# Substitutions in a minibinder against D-aminoacyl-tRNA deacylase

The target is D-aminoacyl-tRNA deacylase.

Target sequence: MRAVVQRVSCASLTVEGHSGAQIGPGLTVLLAIAPGDGSRDIDWMVRKLLGLRIFEDDSGKMNASVVDIRGALLIVSQFTLYGDTSRGNRPGFSASAPYETAHEIYNQFVDRLRSSSPLVVQTGVFGRDMQVSLTNDGPVTMILDTP

Starting binder sequence: SRVTINFDADGLDFAEALVKAIKLADEALESLDDDDEDKEVTVNFSNKESGEPVFEIVAKADKNGKTTQTLKLRSFR

Predicted starting complex, target first:
Amino acid sequence: MRAVVQRVSCASLTVEGHSGAQIGPGLTVLLAIAPGDGSRDIDWMVRKLLGLRIFEDDSGKMNASVVDIRGALLIVSQFTLYGDTSRGNRPGFSASAPYETAHEIYNQFVDRLRSSSPLVVQTGVFGRDMQVSLTNDGPVTMILDTP
Amino acid sequence: SRVTINFDADGLDFAEALVKAIKLADEALESLDDDDEDKEVTVNFSNKESGEPVFEIVAKADKNGKTTQTLKLRSFR
Repeated sequence: MRAVVQRVSCASLTVEGHSGAQIGPGLTVLLAIAPGDGSRDIDWMVRKLLGLRIFEDDSGKMNASVVDIRGALLIVSQFTLYGDTSRGNRPGFSASAPYETAHEIYNQFVDRLRSSSPLVVQTGVFGRDMQVSLTNDGPVTMILDTP
Repeated sequence: SRVTINFDADGLDFAEALVKAIKLADEALESLDDDDEDKEVTVNFSNKESGEPVFEIVAKADKNGKTTQTLKLRSFR
């Protein structure tokens, strides 16, 4: 399981013809599911996202988590996080899970994230083309890979 | 003022390319010295073979210094 995590002061997501999702201060998380991802990978990623100390405390040090600041999370499915784009071909997805399996694991991830804290969790529409708009807070951007 | 950068991610995977392009957009926007005007930087990453967009980052600052990044991505089936 791979995530690109960005610290935001606000973010929104639009899908053609639909209302989107919106958050205030928190994390925007682009998420891709790999073949063989399961409960252990879900638990690791949920724990990591909620526990990352990348927000400033009262002294200006990055010692606070998204939970500490009572922030929100915007979760966006993005299979292309495993794609190799350097060759100019359609990205290879051999490192990503099949669509139906990925959708199941993604839903389990979102459910577990929501059950693991009182924070607001907003999501996109799985498998759709989506536009994400965000106000960068930093920037602070990280790549997370499950062990 | 407005700047367009065609990002080359040779040797990077998608996640690394995206992270690098996000930082490039912010750095390029900050380097624009336009008082009392809106600023915009567009960072494009396209498939070299087909010319199709892979992602687009638009970084803007208004005359009050408020910044926004818009990221456009496509989900694959």

All structures, and the effects of each sequence change, are inferred from computed predictions rather than measured.

## The binder's strands and neighboring loops

The first candidate combines F45Y in strand 2, K48P in a loop and L71K in strand 4, and the predicted effect on binding is neutral. Y45 rests against target T85 as phenylalanine does, and P48 only grazes it. K71 keeps the backbone pairing with target V132 and adds a hydrogen bond to target Q6, for no net gain. The starting design remains the reference, the best so far, on which each candidate is built.

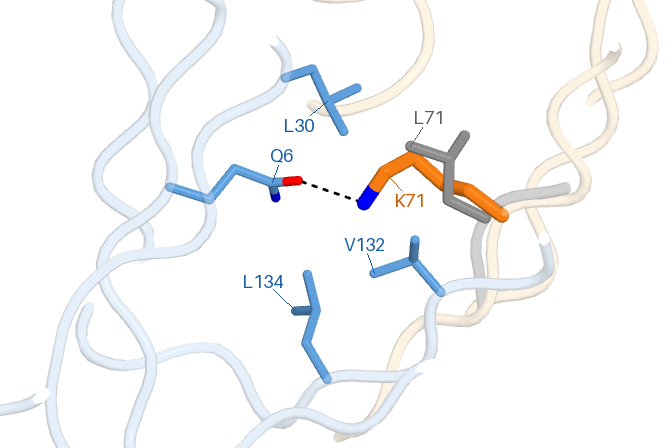
L71K near target Q6, L30, V132 and L134, with the old side chain gray, the new one orange and target residues blue, as in every close-up. The close-ups each come from a single predicted structure, whose polar contacts are dashed; some don't hold up in repeat predictions, and the text doesn't count them.

Following V54I, Q69R and R74Y, the modelled complex shows impaired binding. I54, in strand 3, reaches target P91, but loop residue Y74 makes only glancing contacts. In strand 4, R69 gives up glutamine's hydrogen bond to target Q6 for one to target N136, which loses its bond to binder D26. This rearrangement may outweigh the new packing.

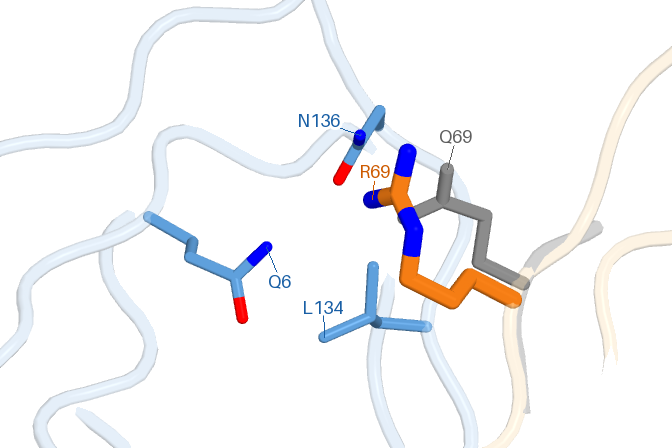
Q69R with target Q6, L134 and N136.

With V54L alone, predicted binding is enhanced. Valine only brushes target T85, whereas the longer leucine lies against the ring of target P91. That nonpolar contact probably explains the gain, even though binder F14 loses its packing on target T85. V54L is carried into the reference.

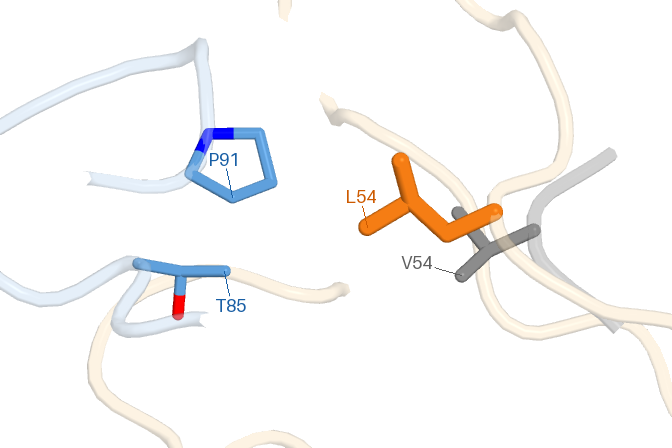
V54L with target T85 and P91.

## Helix 1 and the loops on either side

For this binder, G11A, D13S and L54E together are expected to hinder binding. In the loop before helix 1, A11 makes little contact, much like glycine, while S13 cannot form aspartate's salt bridge with target R2. Binder A15 also slips off that arginine, and the charged E54 leaves target P91. Any of these losses could contribute.

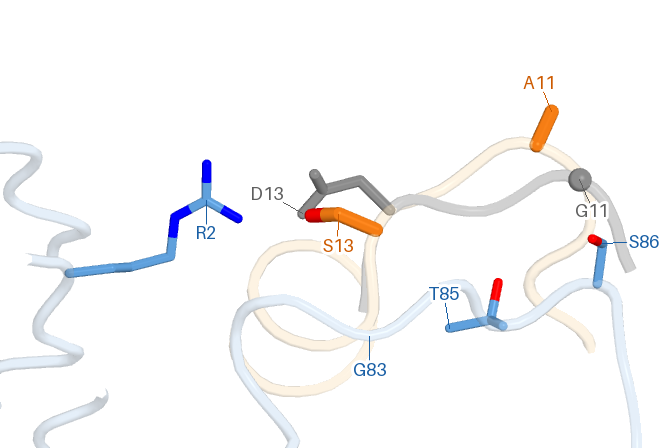
D13S and G11A with target R2, G83, T85 and S86.

Modelling F14Y, D26P and R74M suggests poorer binding. In helix 1, Y14 extends its packing to target T85, P91 and F93, but P26 loses the hydrogen bond to target N136. M74 stays peripheral, and binder T67 loses its backbone bond to target T135. The missing bonds, or strain from a helical proline, may cancel any benefit from tyrosine.

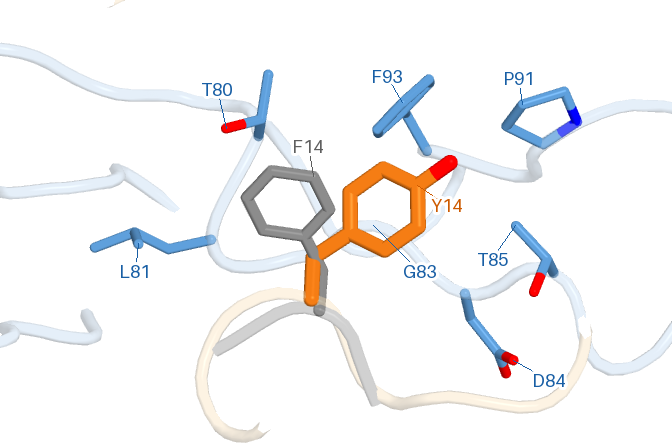
F14Y with target T80, G83, T85, P91 and F93.

For the loop substitutions L12S, E49N and S75Y, the computed call is neutral. S12 preserves the backbone bonds to target T85, and N49 hardly reaches the target. Y75 gains packing on target F79, Y99 and G127 but gives up serine's side-chain bond to target D129, while binder F76 leaves target F79. These exchanges appear to balance.

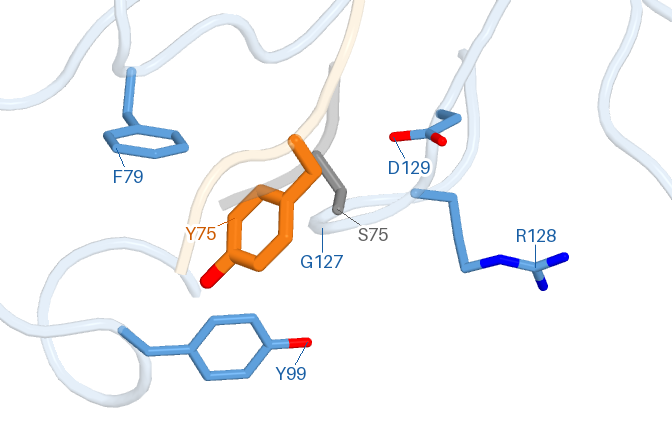
S75Y with target F79, Y99, G127, R128 and D129.

## Strand 4 and the C-terminal tail

Following L73M, F76W and R77Y, the complex shows weaker predicted binding. The tail's new aromatic rings find partners: W76 meets target F79, T80 and F93, and Y77 meets target F79, Y99, F126 and G127. However, M73 in strand 4 loses leucine's backbone pairing with target M130. Extra side-chain packing may be a poor substitute for that pairing.

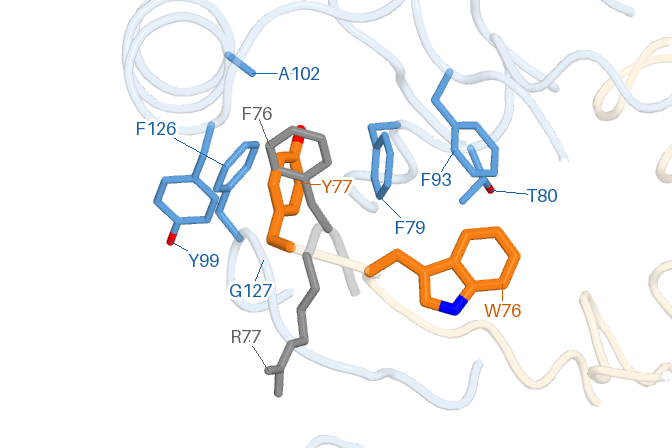
F76W and R77Y with target F79, T80, F93, Y99, F126 and G127.

With T67Q, Q69N and F76T, predicted binding is sharply reduced. Q67 keeps its backbone bond to target T135. N69, one carbon shorter than glutamine, still pairs with target L134 but no longer bonds to target N136. T76 gives up phenylalanine's packing on target F79 and Y99, so the cost cannot be assigned to one position.

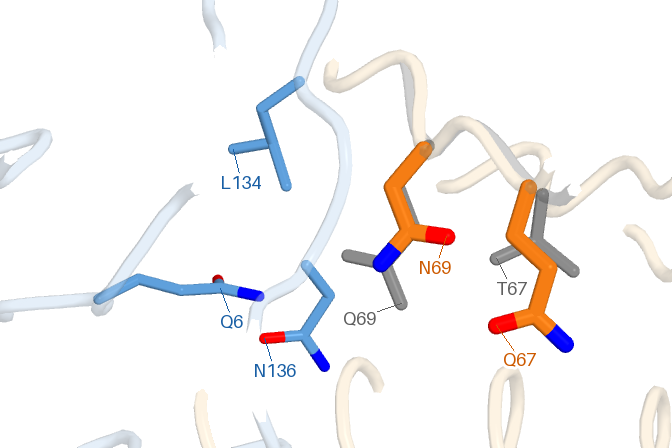
Q69N and T67Q with target Q6, L134 and N136.

Q69E by itself is expected to hinder binding severely. Glutamate retains the contacts with target L134 and N136, but binder I22 loses its packing on target Q6, and binder D26 its bond to target N136. Replacing a neutral amide with a negative charge near the acidic D26 may unsettle helix 1. A substitution can keep its own contacts and still disturb those around it.

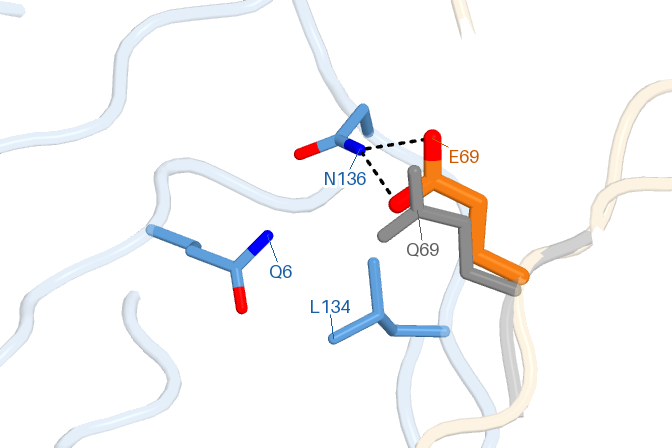
Q69E with target Q6, L134 and N136.

Modelling G11N, E49M and L73I points to poorer binding. Neither N11 nor M49 holds a contact with the target. I73 keeps the backbone pairing with target M130 but packs against target Q78 instead of L30. Isoleucine branches closer to the backbone than leucine and may fit less well, although its effect is not isolated.

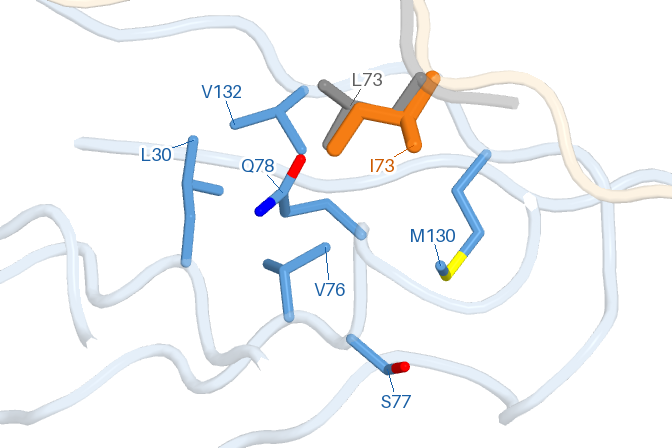
L73I with target L30, V76, Q78, M130 and V132.

## Strand 3 and the face of helix 1

For L54K, the predicted call is unfavorable. Lysine still lies against target P91, so the contacts alone do not explain the decline. Its charged tip may be poorly accommodated, or may be repelled by target R90, where leucine is purely nonpolar.

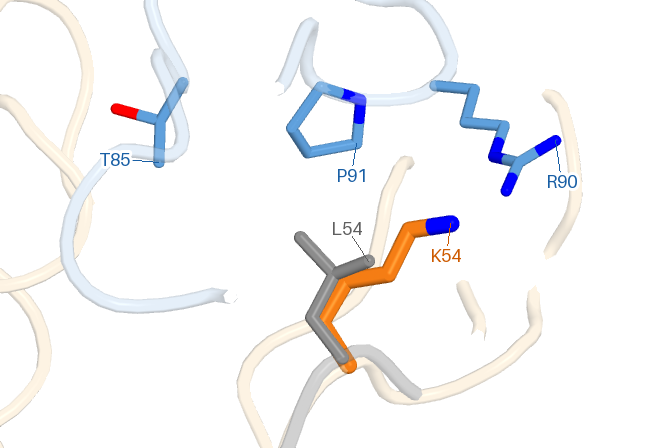
L54K with target T85, R90 and P91.

Following A15M, L73I and R77Y, the modelled complex shows greatly impaired binding. M15 extends from target R2 to V4 and I143, I73 touches target L30 and Q78, and Y77 gains target F79 and Y99. Only the packing of binder S75 on target R128 is lost, which hardly accounts for so large a drop. Methionine may crowd a space suited to alanine.

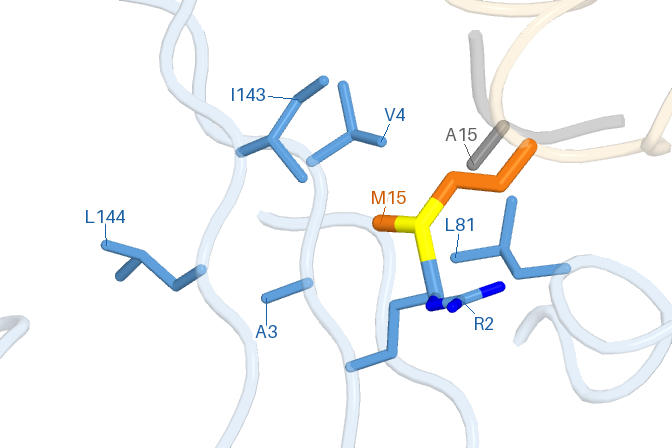
A15M with target R2, V4, L81 and I143.

With F14V, N47D and T68I, predicted binding is essentially unaltered. V14 keeps the packing on target T80 and G83 and the backbone bond to the latter, suggesting that a smaller hydrophobe can serve here. Loop residue D47 loosens from target N89, and I68 in strand 4 stays marginal. Binder T67 loses its bond to target T135 without evident cost.

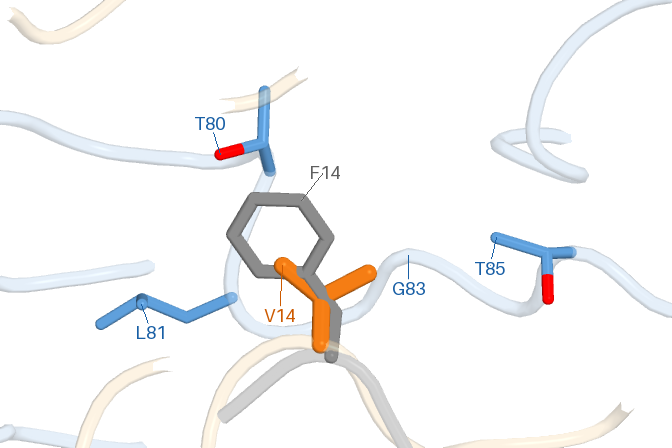
F14V with target T80, L81, G83 and T85.

## Where the helix, strand and tail meet the target

For this binder, L18M, T70I and S75N are predicted to help binding. In helix 1, flexible M18 settles against target L30 and L81, which leucine only skims. In strand 4, I70 trades a hydrogen bond to target S133 for packing. N75 loses serine's side-chain bond to target D129 but keeps the backbone one, gains packing on target F79 and G127, and bonds to the backbone of G127. Binder F14 also gains target T85 and F93. The credit cannot be divided, and all three substitutions join V54L in the reference.

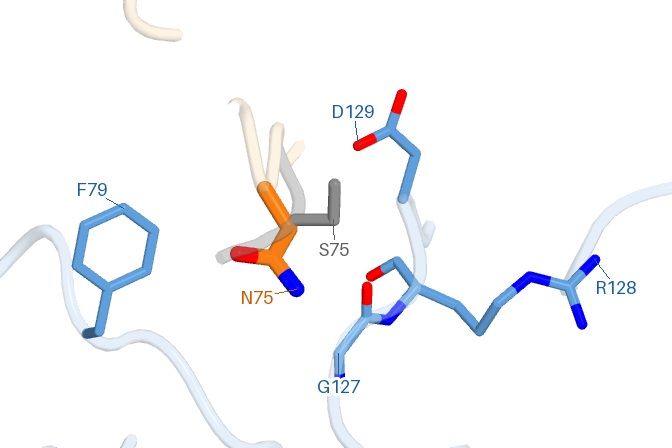
S75N with target F79, G127, R128 and D129.

Modelling T68I, Q69E and R74I suggests far poorer binding. Strand 4 slips by one residue: I68 takes over the pairing with target L134 from position 69, and I70 takes target V132 from binder L71. E69 lacks glutamine's bonds to target Q6 and N136, and I74 loses a backbone bond to target Q78. The result agrees with the earlier cost of Q69E alone.

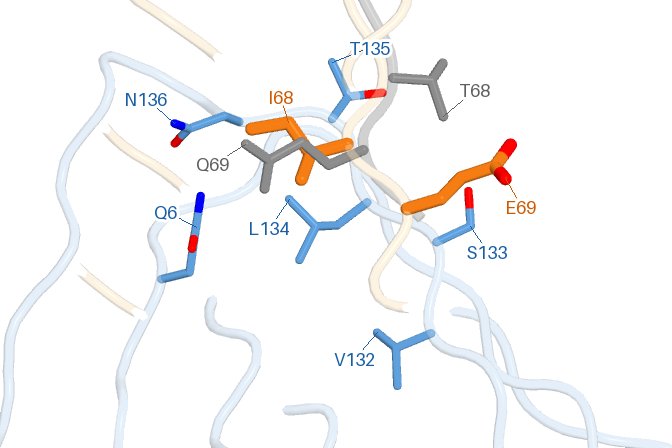
Q69E and T68I with target Q6, V132, S133, L134 and N136.

For A15G, D26K and N47D, the computed call is strongly unfavorable. Without alanine's methyl group, G15 loses packing on target R2 and L81, and glycine also tends to destabilize helices. K26 forfeits the bond to target N136, D47 leaves target P91, and binder F14 loses target T85 and F93. Helix 1 seems to loosen at both ends.

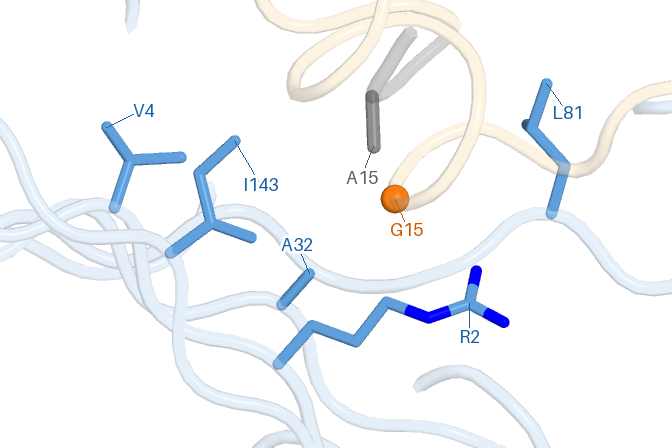
A15G with target R2, V4, L81 and I143.

## The start of helix 1 and the tail

Following F14D, A15Q and N47T, the complex shows much weaker predicted binding. The binder shifts on the target. D14 replaces phenylalanine's broad packing with a hydrogen bond to the backbone of target T80, Q15 moves to target A32, and T47 loses target P91. The salt bridge to target R2 and backbone bonds to target T85 also disappear. Polar side chains probably suit this largely nonpolar seat poorly.

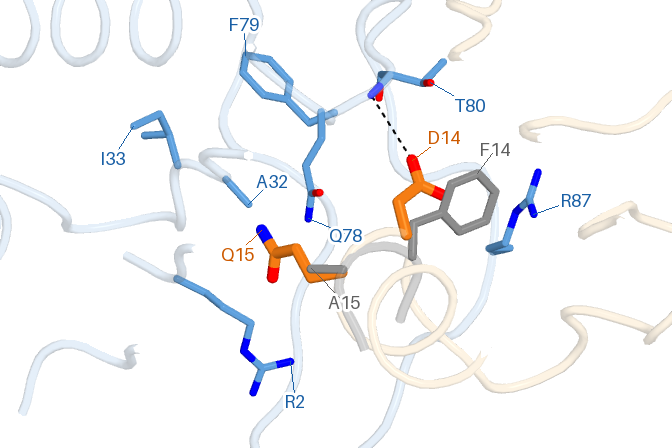
F14D and A15Q near target R2, A32, Q78, F79 and T80, with the old binder laid onto the new pose.

With F76N, predicted binding is about the same. The ring's packing on target T80 and F93 gives way to a backbone bond to target D129, while binder N75 gains contacts with target Q78 and F79. The tail appears able to compensate, and the reference stays as it is.

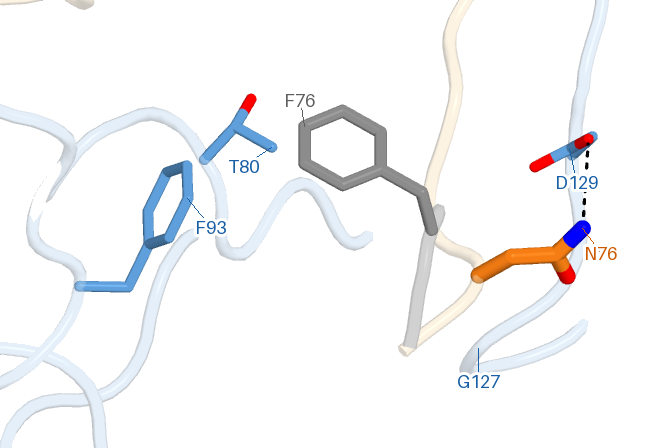
F76N with target T80, F93, G127 and D129.

## What the target wants from a binder

The best design carries L18M, V54L, T70I and S75N. It is predicted to bind far better than the starting design, with a confidently modelled interface.

Final binder sequence: SRVTINFDADGLDFAEAMVKAIKLADEALESLDDDDEDKEVTVNFSNKESGEPLFEIVAKADKNGKTTQILKLRNFR

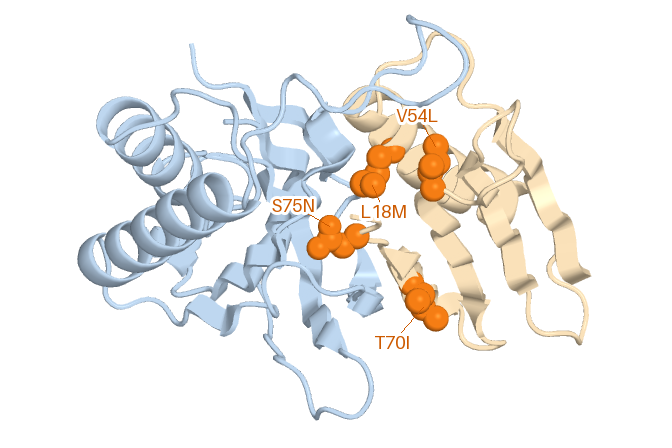
The final complex, with the target pale blue, the binder pale orange and side chains that differ from the start as orange spheres.

The predictions favor a binder whose strand 4 pairs through positions 69, 71 and 73 with target L134, V132 and M130. Position 69 is best left as glutamine, whose neutral amide reaches target Q6 and N136. Leucine remains the choice at 73, though its alternatives appear only in combinations.

Along helix 1, they favor a hydrophobe at 14, a small alanine at 15, and nonpolar M18, V19 and I22 against the patch around target V4, L30, L81 and T141. Aspartates at 13 and 26 flank this face, engaging target R2 and N136.

Position 54 prefers uncharged leucine, the one gain traced to a single substitution. I70 and N75 are supported only as a group with M18, and position 76 tolerates losing its ring.

The predictions argue against glutamate at 69, charge at 54, polar replacements at 14 and 15 together, and added bulk that comes at the expense of backbone pairing.